Q: A cysteine sits in the site, among hydrophobic and acidic side chains, on a bacterial NIF system FeS cluster assembly NifU C-terminal domain-containing protein. This target reads: MAIARRVEEALSDVRRALVADGYELAVQDLPGGTLRIQIEAGPQACAECLVPKEVMLEILRASLDGLFHVGTLELLYPGDVSQMNGGDHA

The starting design, an 83-residue minibinder, reads: SNEREEEELEILREIIRGLKRLSERDSREIREFVEEILQDEEGREFIVRHPSAIKFILRVMIKDEEVLRYAIEKIERFIRRNQ

Co-folded model of the target and the binder:
């Protein structure tokens, strides 16, 4: 299961663009074929720069297109992780 | 209601996939694709409604810095003229 390296390479451009806007991107390969991508705001994050979550999902899907198998893509935005009970359940 | 969201997402997918397909090709083809988006009514409407999204997509999908600068300038000029 060394898909993590291919995912990191596929997401390098997204990560670079997010870092420029003050965000961090973390990737977790979860059991059951779920790839969890967490976007967290850094101290200099530009809130108005962050595209709507649904747009980001399409960008991520396109970036990961063609990888062997990415079953479910779970995207967490800053509000999803830092708030109680605000996150999605997979 | 959800049909509009799906149509907008399809336009988004077409733009993203087009840029990704061209990402390893000649810079001329990428510039031409950006021009095609601006000549298409659905493309123009998407840009006007989602200016931050289109610019972010360009920054992700276009690797050549000169081509990216060209594309961003074209988009920003269009946005100014059309709100």
């Amino acid at each position: 299961m060394a898909i993590a390296r291919r995912v990191e390479e596929a997401l390098s451009d997204v990560r670079r663009a997010l870092v420029a806007d003050g965000y961090e991107l973390a990737v977790q390969d979860l059991p059951g074929g779920t790839l969890r991508i967490q976007i967290e705001a850094g101290p200099q994050a530009c809130a108005e720069c962050l595209v709507p979550k649904e747009v980001m999902l399409e960008i991520l899907r396109a970036s990961l297109d063609g990888l062997f198998h990415v079953g479910t893509l779970e995207l967490l935005y800053p509000g999803d992780v830092s708030q109680m009970n605000g996150g999605d359940h997979a | 209601s959800n049909e509009r969201e799906e149509e907008e997402l399809e336009i988004l997918r077409e733009i993203i996939r087009g840029l990704k397909r061209l990402s390893e090709r000649d810079s001329r083809e990428i510039r031409e694709f950006v021009e095609e988006i601006l000549q298409d009514e659905e493309g123009r409407e998407f840009i006007v409604r989602h200016p931050s999204a289109i610019k972010f997509i360009l920054r992700v999908m276009i690797k050549d810095e000169e081509v990216l600068r060209y594309a961003i300038e074209k988009i920003e000029r269009f946005i100014r003229r059309n709100q």

How do they meet?

A: Every structure and binding change here is a computational prediction, not an observation. The binder's first helix lies along target V55, E58, I59 and A62. Its fourth sets F56 among target A17, L18, V51, M56 and I59, while binder R59 and K63 form salt bridges with target D21 and D13. This design is the initial parent sequence, and a mutant that improves on the parent takes its place.

Q: Is the interaction likely to be reinforced by K to Q at position 20 and A to R at position 53?

A: No, likely undermined. Binder Q20 only grazes target A62, where lysine rested. In the fourth helix, R53 trades alanine's contact with target V55 for V51, P52 and a hydrogen bond to the L50 backbone. The first helix gains contacts but loses packing on target E58, suggesting that the long arginine shifts the fit.

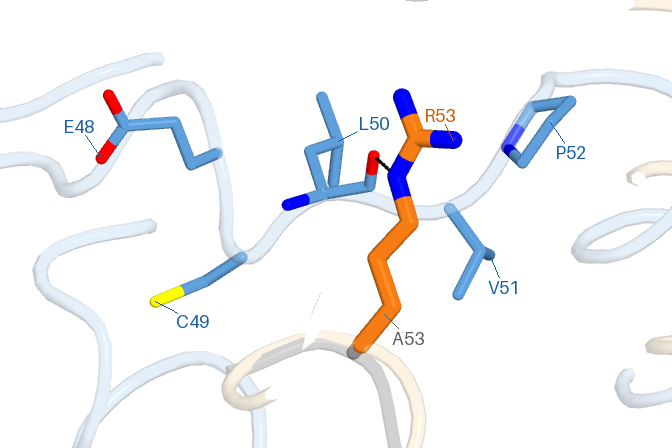
A to R at position 53 near target L50, V51 and P52, with the old binder overlaid on the new pose, the old side chain gray, the new orange and target residues blue. Dashes in these pictures mark polar contacts in a single prediction; only those that persist from model to model count as bonds in the text.

Q: Would you expect E to L at position 8, Q to E at position 39 and I to A at position 57 to loosen the binder's hold?

A: Yes, the predicted hold loosens greatly, and no reliable pose emerges. Of these binder residues, only I57 touches the target in the parent, at I59. Shortening it plausibly leaves a hydrophobic gap, though the other edits may contribute.

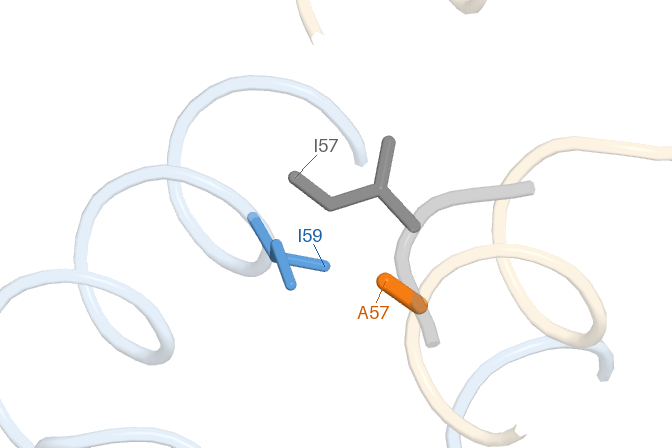
I to A at position 57, beside target I59.

Q: Is E to R at position 5, with H to L at position 50, an upgrade?

A: Yes, a predicted upgrade, and both edits enter the parent sequence. Neither original residue has a steady target contact. Now R5, early in the binder's first helix, lies against target E54, and loop residue L50 brushes target P52. Replacing a negative charge with a positive one beside a glutamate is a reasonable explanation, although the edits are not separated.

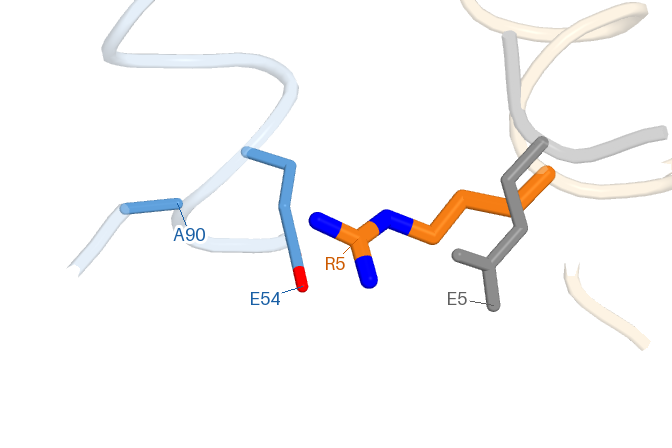
E to R at position 5, with target E54 and A90.

Q: Do L to K at position 12 and F to L at position 56 bring about stronger binding than the parent's?

A: No, predicted binding weakens sharply, and the binder's placement becomes uncertain. Binder L12 normally lies on target V55 and E58, so lysine brings a charge to a partly nonpolar spot. Leucine at 56 probably fills less of the hydrophobic patch than the ring does.

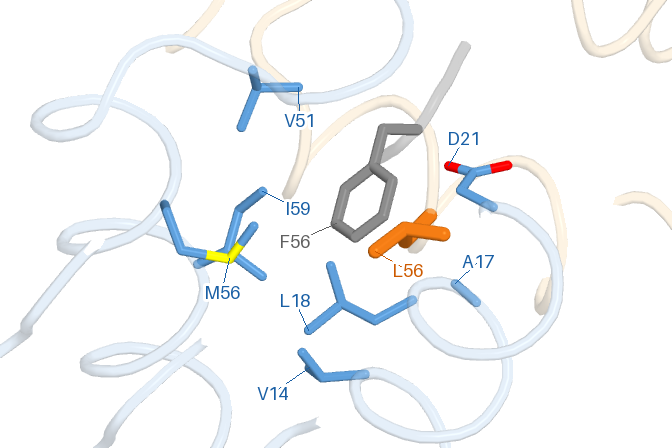
F to L at position 56 among target A17, L18, V51, M56 and I59, with the mutant overlaid on the parent's pose.

Q: Suppose L to F at position 50 and F to L at position 56 were introduced. What would happen to binding?

A: It would probably weaken a great deal. Binder F50 sits more fully on target P52, but L56 loses target A17, L18 and V51, keeping M56 and I59 and adding V14. Binder R59 also loses its salt bridge and its hydrogen bond to target A17. The ring at 56 may therefore help position its polar neighbour.

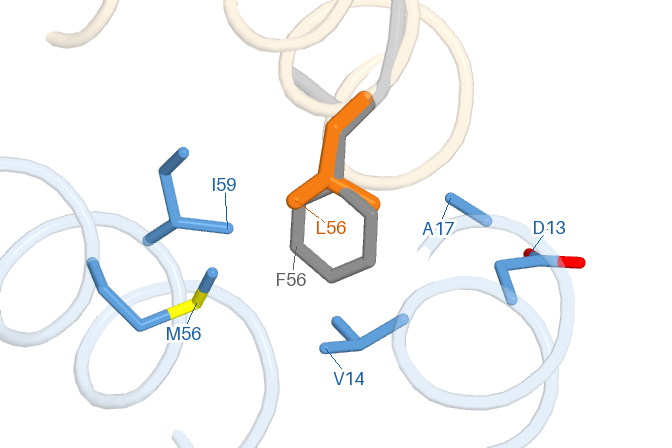
F to L at position 56 near target V14, M56 and I59, with the old binder overlaid on the new pose.

Q: Is complex formation favoured or disfavoured by L to Y at position 9 and I to M at position 16?

A: Disfavoured, in the prediction. Along the binder's first helix, position 9 moves from target E54 to E58, and position 16 keeps I59 but exchanges E58 for A62. Binder K20 loses its hydrogen bond to the target A62 backbone. The bulkier tyrosine and more flexible methionine may seat this helix less well.

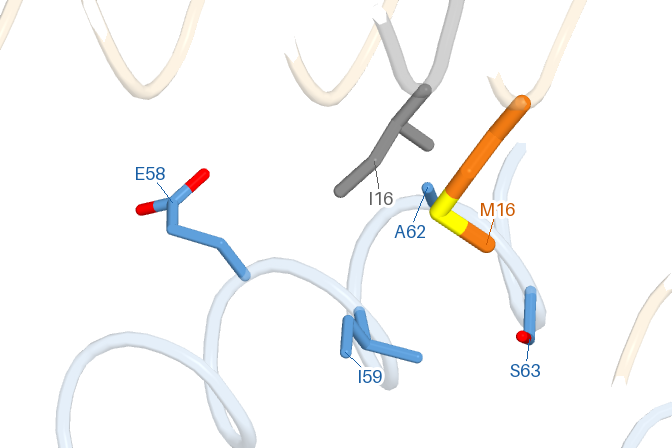
I to M at position 16, with target E58, I59 and A62.

Q: Are A to E at position 53 and F to Y at position 56 likely to reinforce the interaction?

A: No, they likely undermine it severely, leaving no trustworthy pose. In the parent, binder A53 meets target V55 and F56 has nonpolar surroundings. Burying a carboxylate or a hydroxyl there would presumably cost hydration with little in return.

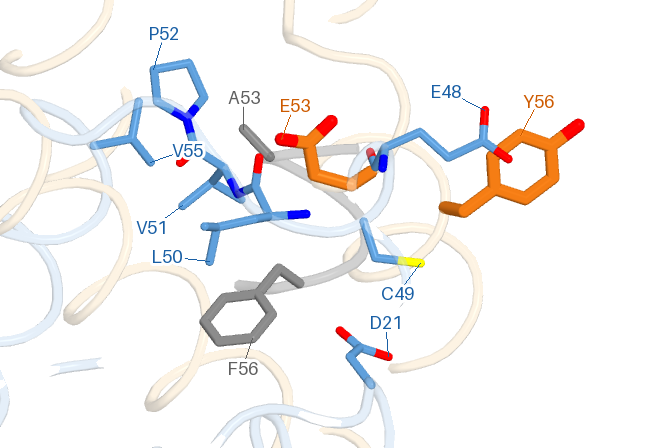
F to Y at position 56 and A to E at position 53 near target D21, V51 and V55, with the mutant overlaid on the parent's pose.

Q: Would you expect S to Y at position 52 and M to F at position 61 to loosen the hold?

A: No, they are predicted to tighten it, and this mutant becomes the parent sequence. Binder S52 hardly reaches target E48 and V51, whereas Y52 rests on the cysteine, C49. Binder M61 has no lasting target contact, but F61 meets target I59. Binder A53 also picks up target V51. Rings at both ends of the fourth helix appear to widen the nonpolar interface.

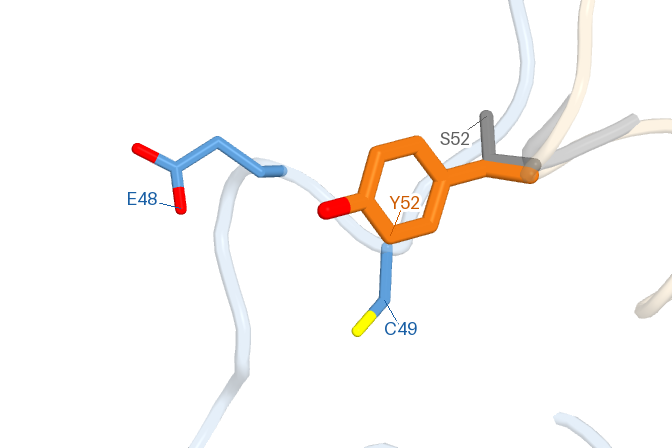
S to Y at position 52, beside target E48 and C49.

Q: Is it an upgrade to combine G to K at position 18, L to I at position 19 and Q to E at position 39?

A: No, a large predicted downgrade. These positions in the binder's first two helices make no steady target contact before or after. Yet binder L12, A53 and I57 lose their contacts with target E58, V51 and I59 respectively, while binder R59 gains packing on A17 and A20. Altered packing within the binder is possible, but the contacts do not reveal the cause.

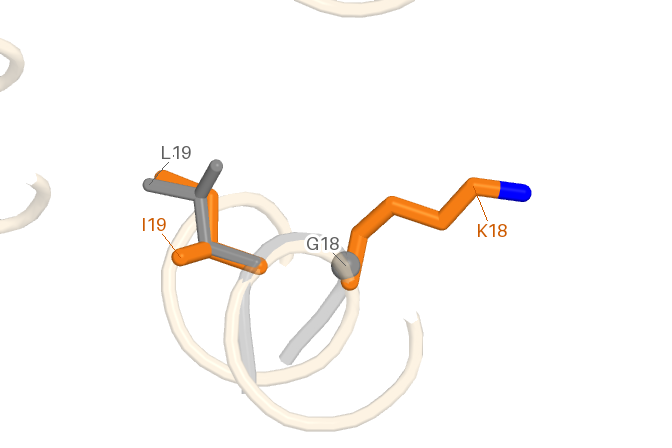
G to K at position 18 and L to I at position 19, with the old binder overlaid on the new pose and no target residue near enough to draw.

Q: Does stronger binding result from I to L at position 16 and A to L at position 53?

A: No, modelled binding is much weaker. Binder L16 adds target A62 to E58 and I59, and L53 adds target V55 to V51. These gains do not explain the decline. Perhaps leucine crowds position 53 or has the wrong shape for 16.

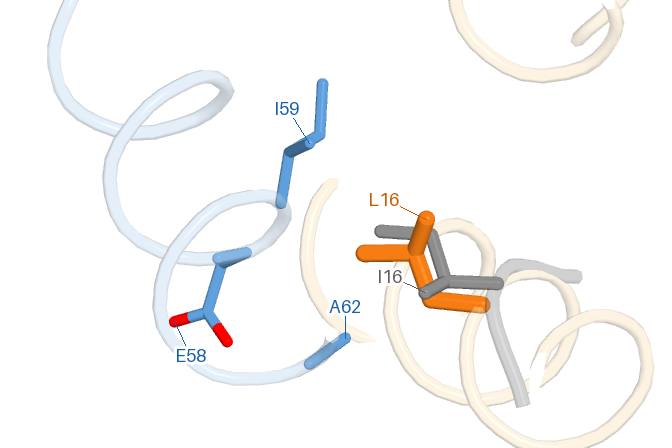
I to L at position 16, with target E58, I59 and A62.

Q: Suppose the binder had V to I at position 34 and R to E at position 69. What would happen?

A: Probably little change in binding at all, so the parent sequence stays. These residues, in the binder's second and fifth helices, have no steady target contact in either form, which may be why even a charge reversal is tolerated.

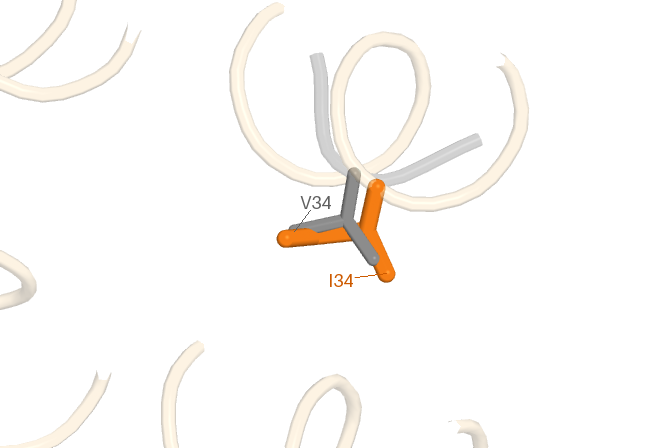
V to I at position 34, with no target residue near enough to draw.

Q: Do I to V at position 16 and R to A at position 59 favour or disfavour complex formation?

A: They are predicted to disfavour it strongly, with no dependable pose. In the parent, binder R59 pairs with target D21 and hydrogen-bonds to target R16 and A17 through backbone atoms. Alanine has neither the charge nor the reach of arginine, and valine at 16 offers less surface to target E58 and I59.

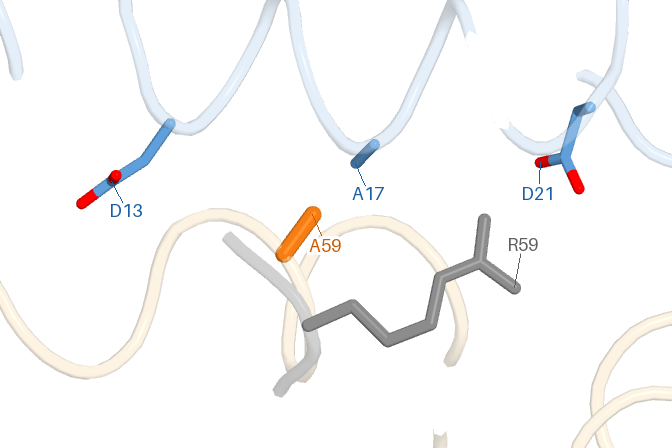
R to A at position 59, with target D13, A17 and D21.

Q: Is the interaction likely to be reinforced by R to L at position 13 and R to M at position 59?

A: No, likely much undermined. Binder L13 still lies against target E58, and binder M59 against target A17, but both salt bridges and the hydrogen bonds from position 59 vanish. Nonpolar bulk seems a poor substitute for positive charge opposite these acids.

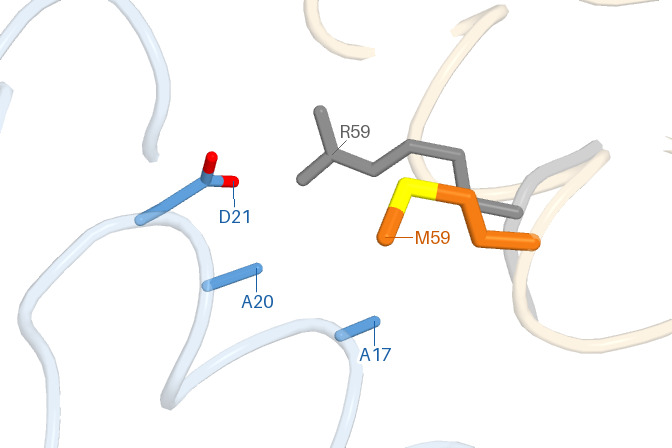
R to M at position 59, with target A17, A20 and D21.

Q: Would you expect A to V at position 53 and F to N at position 56 to loosen the hold?

A: Yes, the computed hold is far looser. Binder V53 adds target V55, but N56 keeps only target V51 of the ring's partners, and binder R59 loses its bridge to target D21. A small polar amide probably leaves the hydrophobic patch poorly covered.

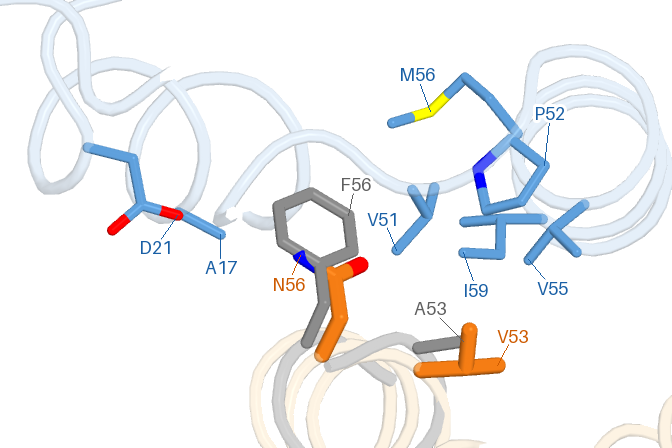
F to N at position 56 and A to V at position 53, with target A17, V51, V55, M56 and I59.

Q: Do K to E at position 20, F to K at position 56 and K to Y at position 63 make an upgrade?

A: No, a steep predicted downgrade, without a credible pose. The edits remove the lysine that hydrogen-bonds to the target A62 backbone, put a charge in the hydrophobic patch, and take away the loop lysine paired with target D13. Any could be responsible.

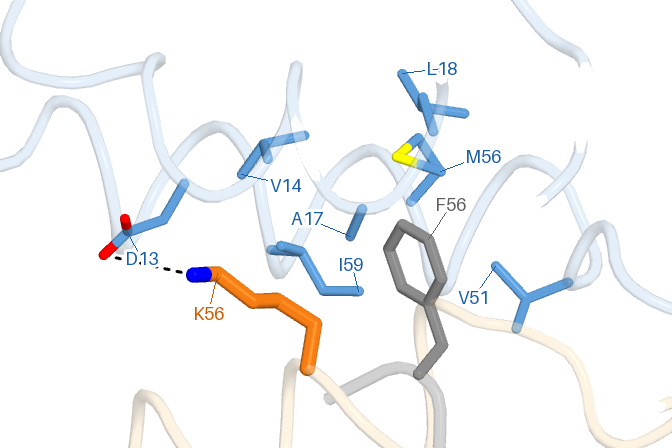
F to K at position 56, among target A17, L18, V51, M56 and I59.

Q: Do E to R at position 10, L to A at position 12 and V to L at position 48 bring about stronger binding?

A: Yes, stronger binding is predicted, and all three are kept. Binder A12 retains target V55 but gives up E58, while positions 10 and 48, in the first and third helices, stay clear of the target. The contacts do not account for the gain. Alanine might relieve crowding, or arginine might suit the acidic target from a distance.

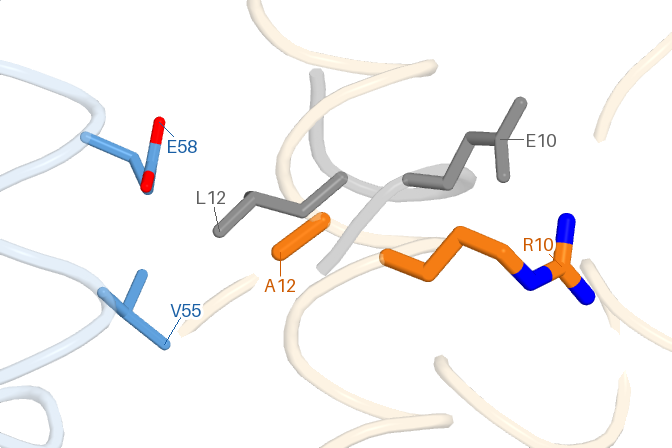
L to A at position 12 and E to R at position 10, with target V55 and E58.

Q: Which design comes out best overall?

A: That last mutant, which is predicted to bind far better than the start and has a confidently modelled interface: SNERREEELRIAREIIRGLKRLSERDSREIREFVEEILQDEEGREFILRLPYAIKFILRVFIKDEEVLRYAIEKIERFIRRNQ

It carries R5, R10, A12, L48, L50, Y52 and F61. In its model, R5 forms a salt bridge with target E54, Y52 rests on target E48 and C49, and F61 covers target I59 and A62.

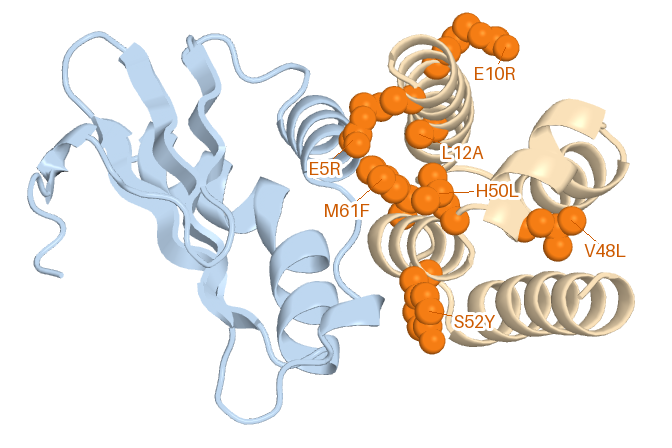
The final complex, with the target pale blue, the binder pale orange and side chains that differ from the start as orange spheres.

Q: What does this target want from a binder?

A: The predictions favour a hydrophobic centre with positive charges around it, although edits always come in groups, so individual roles are inferred. Binder F56 fills the patch around target L18, V51, M56 and I59, and every mutant replacing it fares far worse. Binder I16, I57 and V60 surround target I59, with aromatic Y52 and F61 extending the coverage. At the rim, binder R5, R13, R59 and K63 pair with target E54, E58, D21 and D13, and K20 bonds to the A62 backbone.

The predictions also favour keeping alanine at binder position 53, and accept it at 12. They argue against polar or charged groups in the centre, removing the rim's positive charges, and adding bulk merely to make more contacts.